The target is elongation factor 1-beta from Halobacterium salinarum.

Target sequence: MSKVAAVLKVMPDSPDIDLDGLEADLSESLPDGAEINGTDTEEVAFGLTALLTTVIVPDDSGGTEAVEDAFGAVDDVESVSVEEVGRL

Starting nanobody, numbered sequentially along the chain: EVQLVESGGGLVQPGGSLTLSCAASGFTSSIKEMAWYRQAPGKKRELVAGVDDGGGTMYMDSVKGRFTISRDNAKNSVYLQMNSLRAEDTAVYYCAANHVDNPKEWYWGQGTLVTVSS

A model of the two together, with the target as the first chain:
Amino acid sequence: MSKVAAVLKVMPDSPDIDLDGLEADLSESLPDGAEINGTDTEEVAFGLTALLTTVIVPDDSGGTEAVEDAFGAVDDVESVSVEEVGRL
Amino acid sequence: EVQLVESGGGLVQPGGSLTLSCAASGFTSSIKEMAWYRQAPGKKRELVAGVDDGGGTMYMDSVKGRFTISRDNAKNSVYLQMNSLRAEDTAVYYCAANHVDNPKEWYWGQGTLVTVSS
Repeated sequence: MSKVAAVLKVMPDSPDIDLDGLEADLSESLPDGAEINGTDTEEVAFGLTALLTTVIVPDDSGGTEAVEDAFGAVDDVESVSVEEVGRL
Repeated sequence: EVQLVESGGGLVQPGGSLTLSCAASGFTSSIKEMAWYRQAPGKKRELVAGVDDGGGTMYMDSVKGRFTISRDNAKNSVYLQMNSLRAEDTAVYYCAANHVDNPKEWYWGQGTLVTVSS
């Protein structure tokens, strides 16, 4: 029960991105103990679609920062921002 | 018939500047978003910069601080001022726009080539 859930908004750099492929790459980038609990999409602007990823991390592992850093290093990712955070 | 016509591309040395222009015609309602995209050989098409009908802008990080997008609603035109050009800016640049009645449908120009080389 000591876990944190966060919604991370992952902005791609292209309107032509394969969002399923991006989700797979994000999943592979996860640090130990973190998991993706769900995904959704959000139309942003100028033809870009963002992935909204719900991640669950252990409460004592530094919160979501490690996941944010990992997602930001994935190819095709322009930016990562935290939309929501909550304790489970 | 909707048309978008780009101009201003060419060959420029690294560190140089170019201004791209795009004139839109044939839209039956207000243009909502206008944007510049680019595609280098072997790469996916990427957004460079966009401007909406309220003057809101978006720039990709790779061009922030070097490129400026602007829009003239009276002329249905969008411009891209490109400064401090680098070899990696070499691409075909496309103008694109949608309109308020159907913003999911994008209209594209033919593209204008920008080559940054010594």

All structures and binding outcomes here are computed predictions, and none comes from measurement.

In the first round, putting G50Y into the binder makes predicted affinity fall steeply. Gly50, in CDR2, only grazes target Phe46, and with tyrosine there the complex has no reliable modelled pose. Glycine may leave room for the target's ring that a bulky side chain takes away. The starting design remains the template, the best design so far.

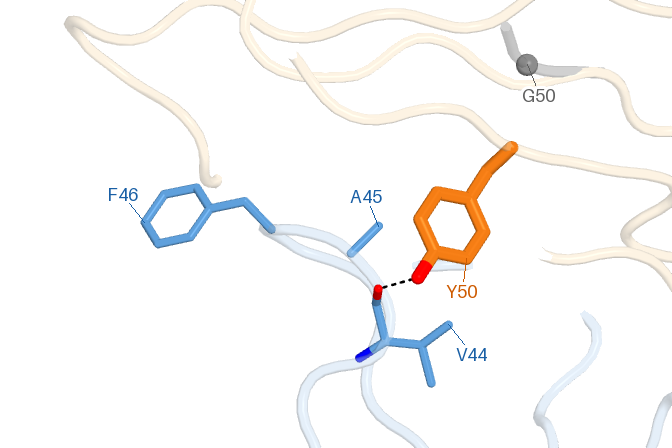
G50Y is shown near target Val44, Ala45 and Phe46, with the old side chain gray, the new one orange and target residues blue. Throughout, dashed lines are the polar contacts of just the one model drawn; a bond that most other predictions lack is treated as absent in the text.

It seems that S29T, K32N, M58L and W106Q, placed together in the template, are unfavorable to predicted binding. Ser29 and Lys32 of CDR1 have no lasting target contacts, but binder Met58 rests against target Phe46, and Trp106 of CDR3 covers target Phe46 and Gly47. The variant cannot be placed with confidence. Disturbed packing is a plausible cause, though no mutation is isolated.

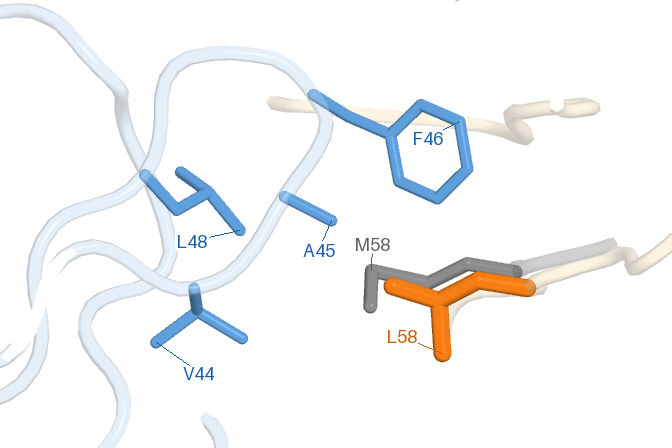
M58L is shown with target Val44, Ala45, Phe46 and Leu48.

Predicted binding strength for the A35F, D52M, M58W and K104Q variant seems far lower than for the template. Binder Ala35 and Met58 originally pack against target Phe46, which binder Asp52 brushes, while Lys104 of CDR3 forms a salt bridge with target Glu43. No dependable pose emerges afterward. Two new aromatic side chains could crowd Phe46, and glutamine removes the bridging charge, but these effects cannot be separated.

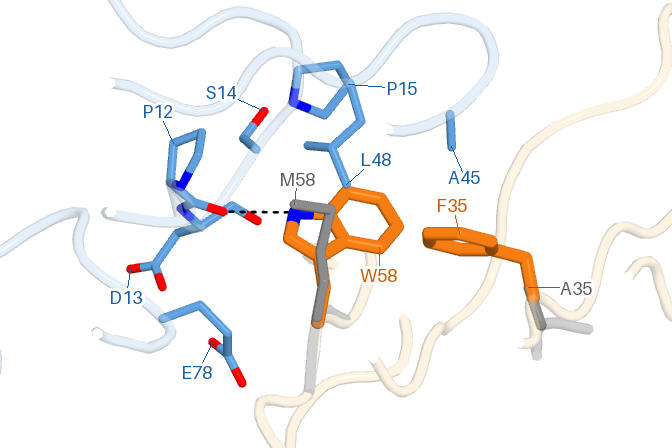
M58W and A35F are shown, with the old binder laid onto the new pose, near target residues including Asp13, Pro15, Leu48 and Glu78.

When you put V51F and D52M into the binder, modelled affinity falls. Both original CDR2 residues touch target Phe46 only lightly, and the variant's placement is too uncertain to assign new contacts. Added bulk may unsettle this loop, although the round cannot say which mutation is responsible.

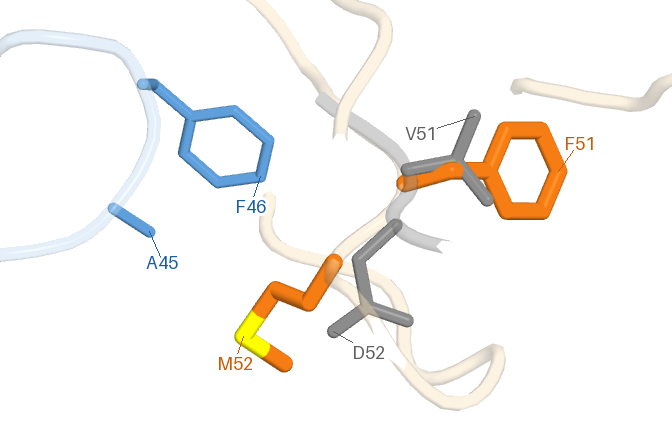
D52M and V51F are shown with target Ala45 and Phe46.

It seems that M58I, placed alone in the template, is unfavorable to predicted binding. Binder Met58 lies against target Phe46, whereas the isoleucine variant finds no convincing pose. Both side chains are hydrophobic and similar in size, so shape probably matters: flexible, unbranched methionine may follow the ring in a way that branched isoleucine cannot.

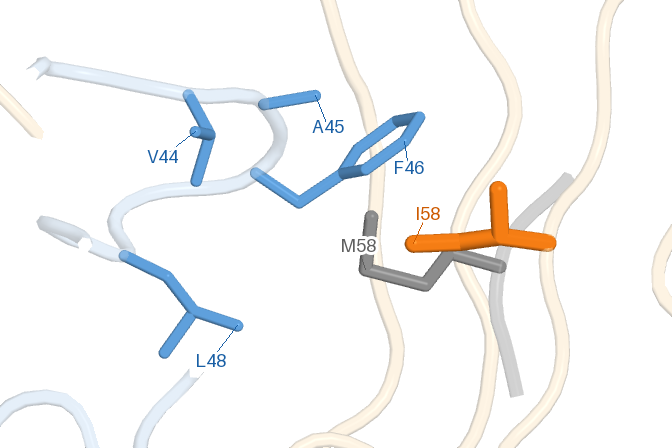
M58I is shown with target Val44, Ala45, Phe46 and Leu48.

Computed binding strength for the D52T and W106F variant seems higher than for the template. Binder Thr52 now packs against target Phe46, which aspartate hardly reached, and binder Phe106 keeps tryptophan's contacts with target Phe46 and Gly47. Removing a charge beside a nonpolar ring may help, as may the smaller aromatic at 106, but neither can be credited alone. This variant becomes the template.

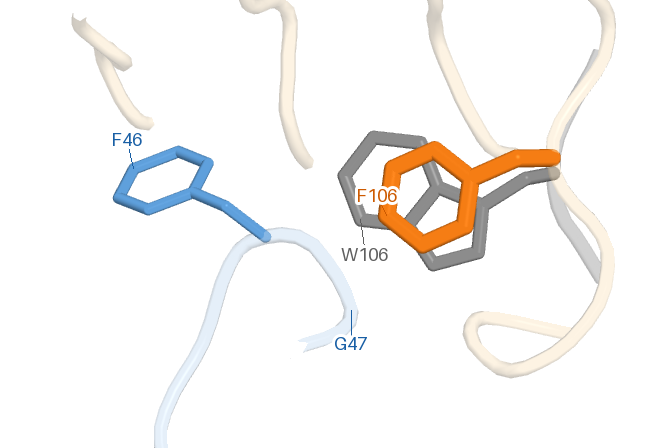
W106F is shown with target Phe46 and Gly47.

When S30P, T52D, M58L and F106W go into the binder, predicted affinity falls sharply. Binder position 30 has no stable target contact before or after, and positions 52, 58 and 106 all still meet target Phe46. However, framework Leu47 loses a backbone-to-backbone hydrogen bond with target Asp13. Undoing the previous round while replacing Met58 may shift how the whole binder sits, even though the local contacts survive.

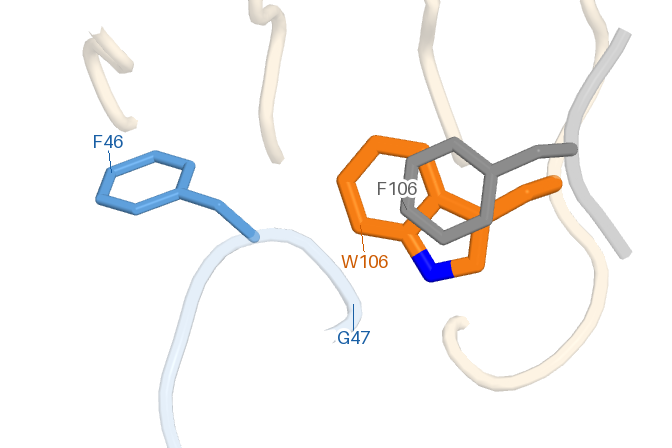
F106W is shown with target Phe46 and Gly47.

Placed in the template, E33Y seems strongly unfavorable to modelled binding. Glu33 of CDR1 both packs against target Phe46 and hydrogen-bonds to its backbone, and the tyrosine variant has no trustworthy pose. A carboxylate is a good acceptor for a backbone amide, and a large, rigid phenol probably cannot reproduce that geometry.

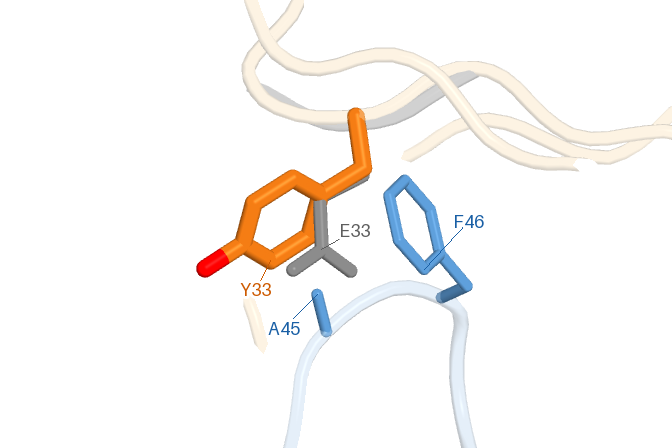
E33Y is shown with target Ala45 and Phe46, with the old binder laid onto the new pose.

Predicted binding strength for the T52M variant seems higher than for the template. Both residues at binder position 52 pack against target Phe46, but methionine's longer, polarizable side chain may cover the ring better. Its presence in two earlier losing variants shows how a combined result can mislead about one residue. Met52 joins Phe106 in the template.

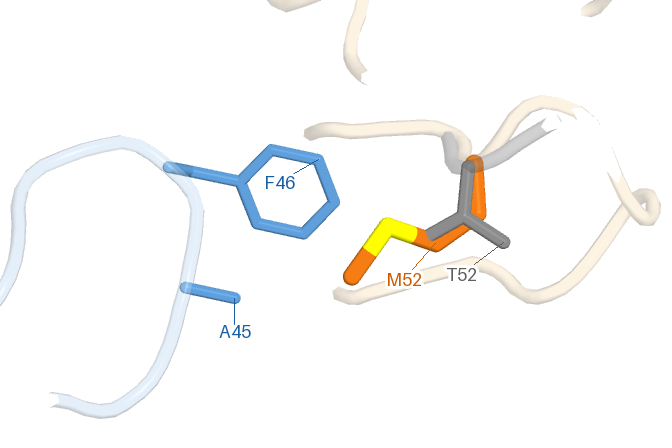
T52M is shown with target Ala45 and Phe46.

When you put K32H into the binder, expected affinity holds about steady. Neither lysine nor histidine at this CDR1 position keeps contact with the target, which may explain why it tolerates a change although it neighbors the sensitive Glu33. The template retains Lys32.

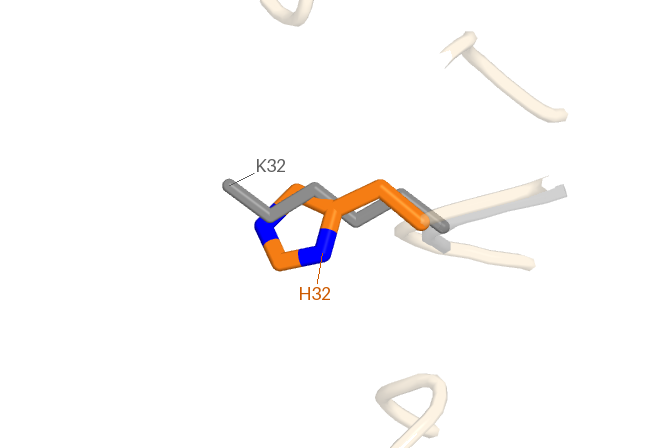
K32H is shown, with no target residue near enough to be drawn.

It seems that S30P, M52T, H99S and N102D together are unfavorable to predicted binding. Binder position 30 and CDR3 positions 99 and 102 lack persistent target contacts in either form, while Thr52 still lies against target Phe46. Elsewhere, binder Lys44 and Arg45 gain packing against target Asp16, and binder Lys104 against target Glu43. Giving up methionine may contribute to the decline, but the contacts do not explain it.

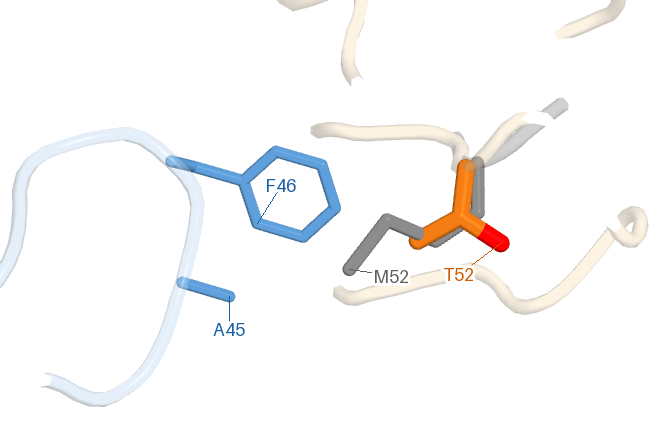
M52T is shown with target Ala45 and Phe46.

Modelled binding strength for the M52T and T57I variant seems level with the template, which is kept. Binder Thr52 preserves the packing against target Phe46, and CDR2 position 57 has no regular target contact as either residue. Since threonine alone fares worse than methionine at 52, Ile57 may compensate indirectly, though no contact shows how.

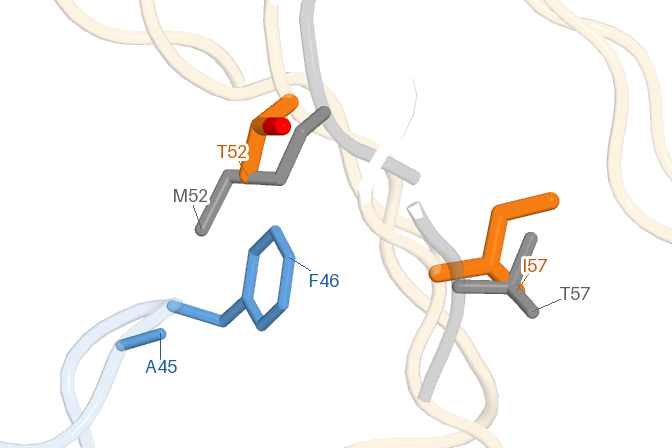
M52T and T57I are shown with target Ala45 and Phe46.

When V51Y and M52S go into the binder, computed affinity falls. Binder Tyr51 only skims target Phe46, as valine did, and Ser52 reduces methionine's packing against that ring to a glancing touch. New packing of binder Met60 against target Asp13, and of binder Asp61 against target Glu78, does not make up the difference. Serine is plausibly too short, although tyrosine may carry its own cost.

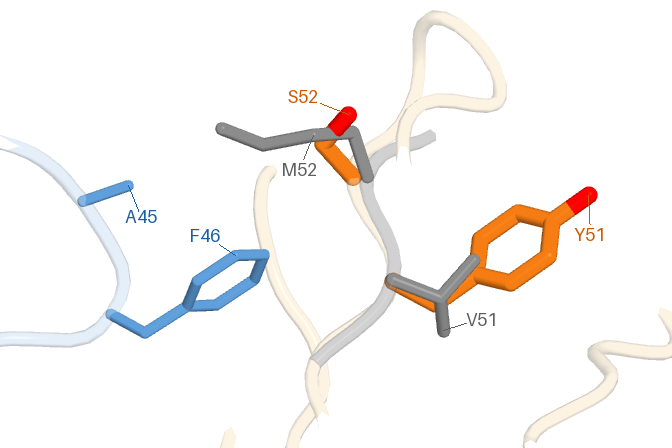
M52S and V51Y are shown with target Ala45 and Phe46.

It seems that S30P, K32H, M52T and T57I, placed in the template, are slightly favorable to predicted binding. Binder Thr52 packs against target Phe46 as methionine did, and binder positions 30, 32 and 57 remain without sustained target contacts. Proline might stiffen CDR1, but it also appears in two losing variants, and the contacts leave this small gain unexplained. All four mutations are carried forward.

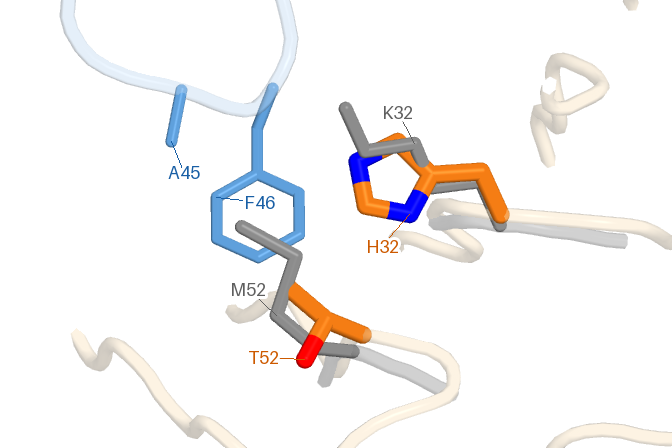
M52T and K32H are shown with target Ala45 and Phe46.

This variant is the best overall and differs from the start by S30P, K32H, D52T, T57I and W106F. Its predicted binding is far better than that of the starting design, although the modelled interface is only moderately certain.

Final sequence: EVQLVESGGGLVQPGGSLTLSCAASGFTSPIHEMAWYRQAPGKKRELVAGVTDGGGIMYMDSVKGRFTISRDNAKNSVYLQMNSLRAEDTAVYYCAANHVDNPKEFYWGQGTLVTVSS

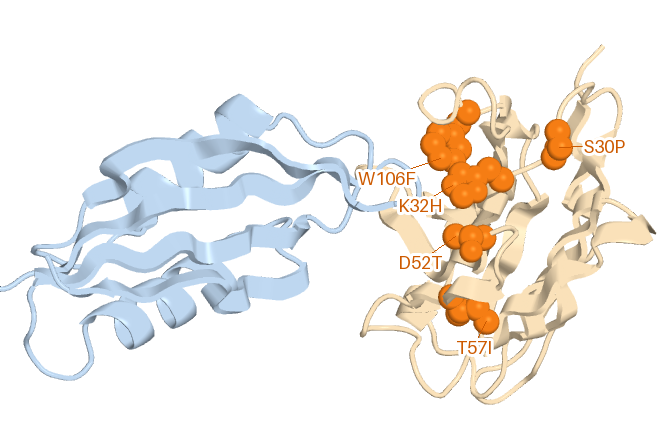
The final complex is shown with the target pale blue, the binder pale orange and the side chains that differ from the start as orange spheres.

The predictions favor a binder that fits closely around target Phe46. Binder Ala35, Leu47, Met58 and Phe106 supply nonpolar surface for it, with Leu47 also meeting target Leu48 and Phe106 meeting target Gly47. Binder Glu33 and Tyr37 hydrogen-bond to the Phe46 backbone. Position 52 does best with an uncharged side chain that reaches the ring: methionine wins the direct comparison, while threonine serves in the best combination.

Around this center, binder Lys44, Arg45 and Lys104 form salt bridges with target Asp76, Asp16 and Glu43, respectively. Positive charges suit these acidic partners, although no round isolates their value. Binder Glu46 and Asp61 sit near like charges on target Asp13 and Glu78, and remain untested.

The predictions argue against a large ring at binder position 33 or 50 and against branching at 58. Less firmly, since these changes come only in combinations, they disfavor aromatics at 35 and 51, aspartate or serine at 52, and glutamine at 106. Above all, they favor leaving room for target Phe46, lining that space with well-fitting, mostly nonpolar side chains, and keeping the hydrogen bonds to its backbone.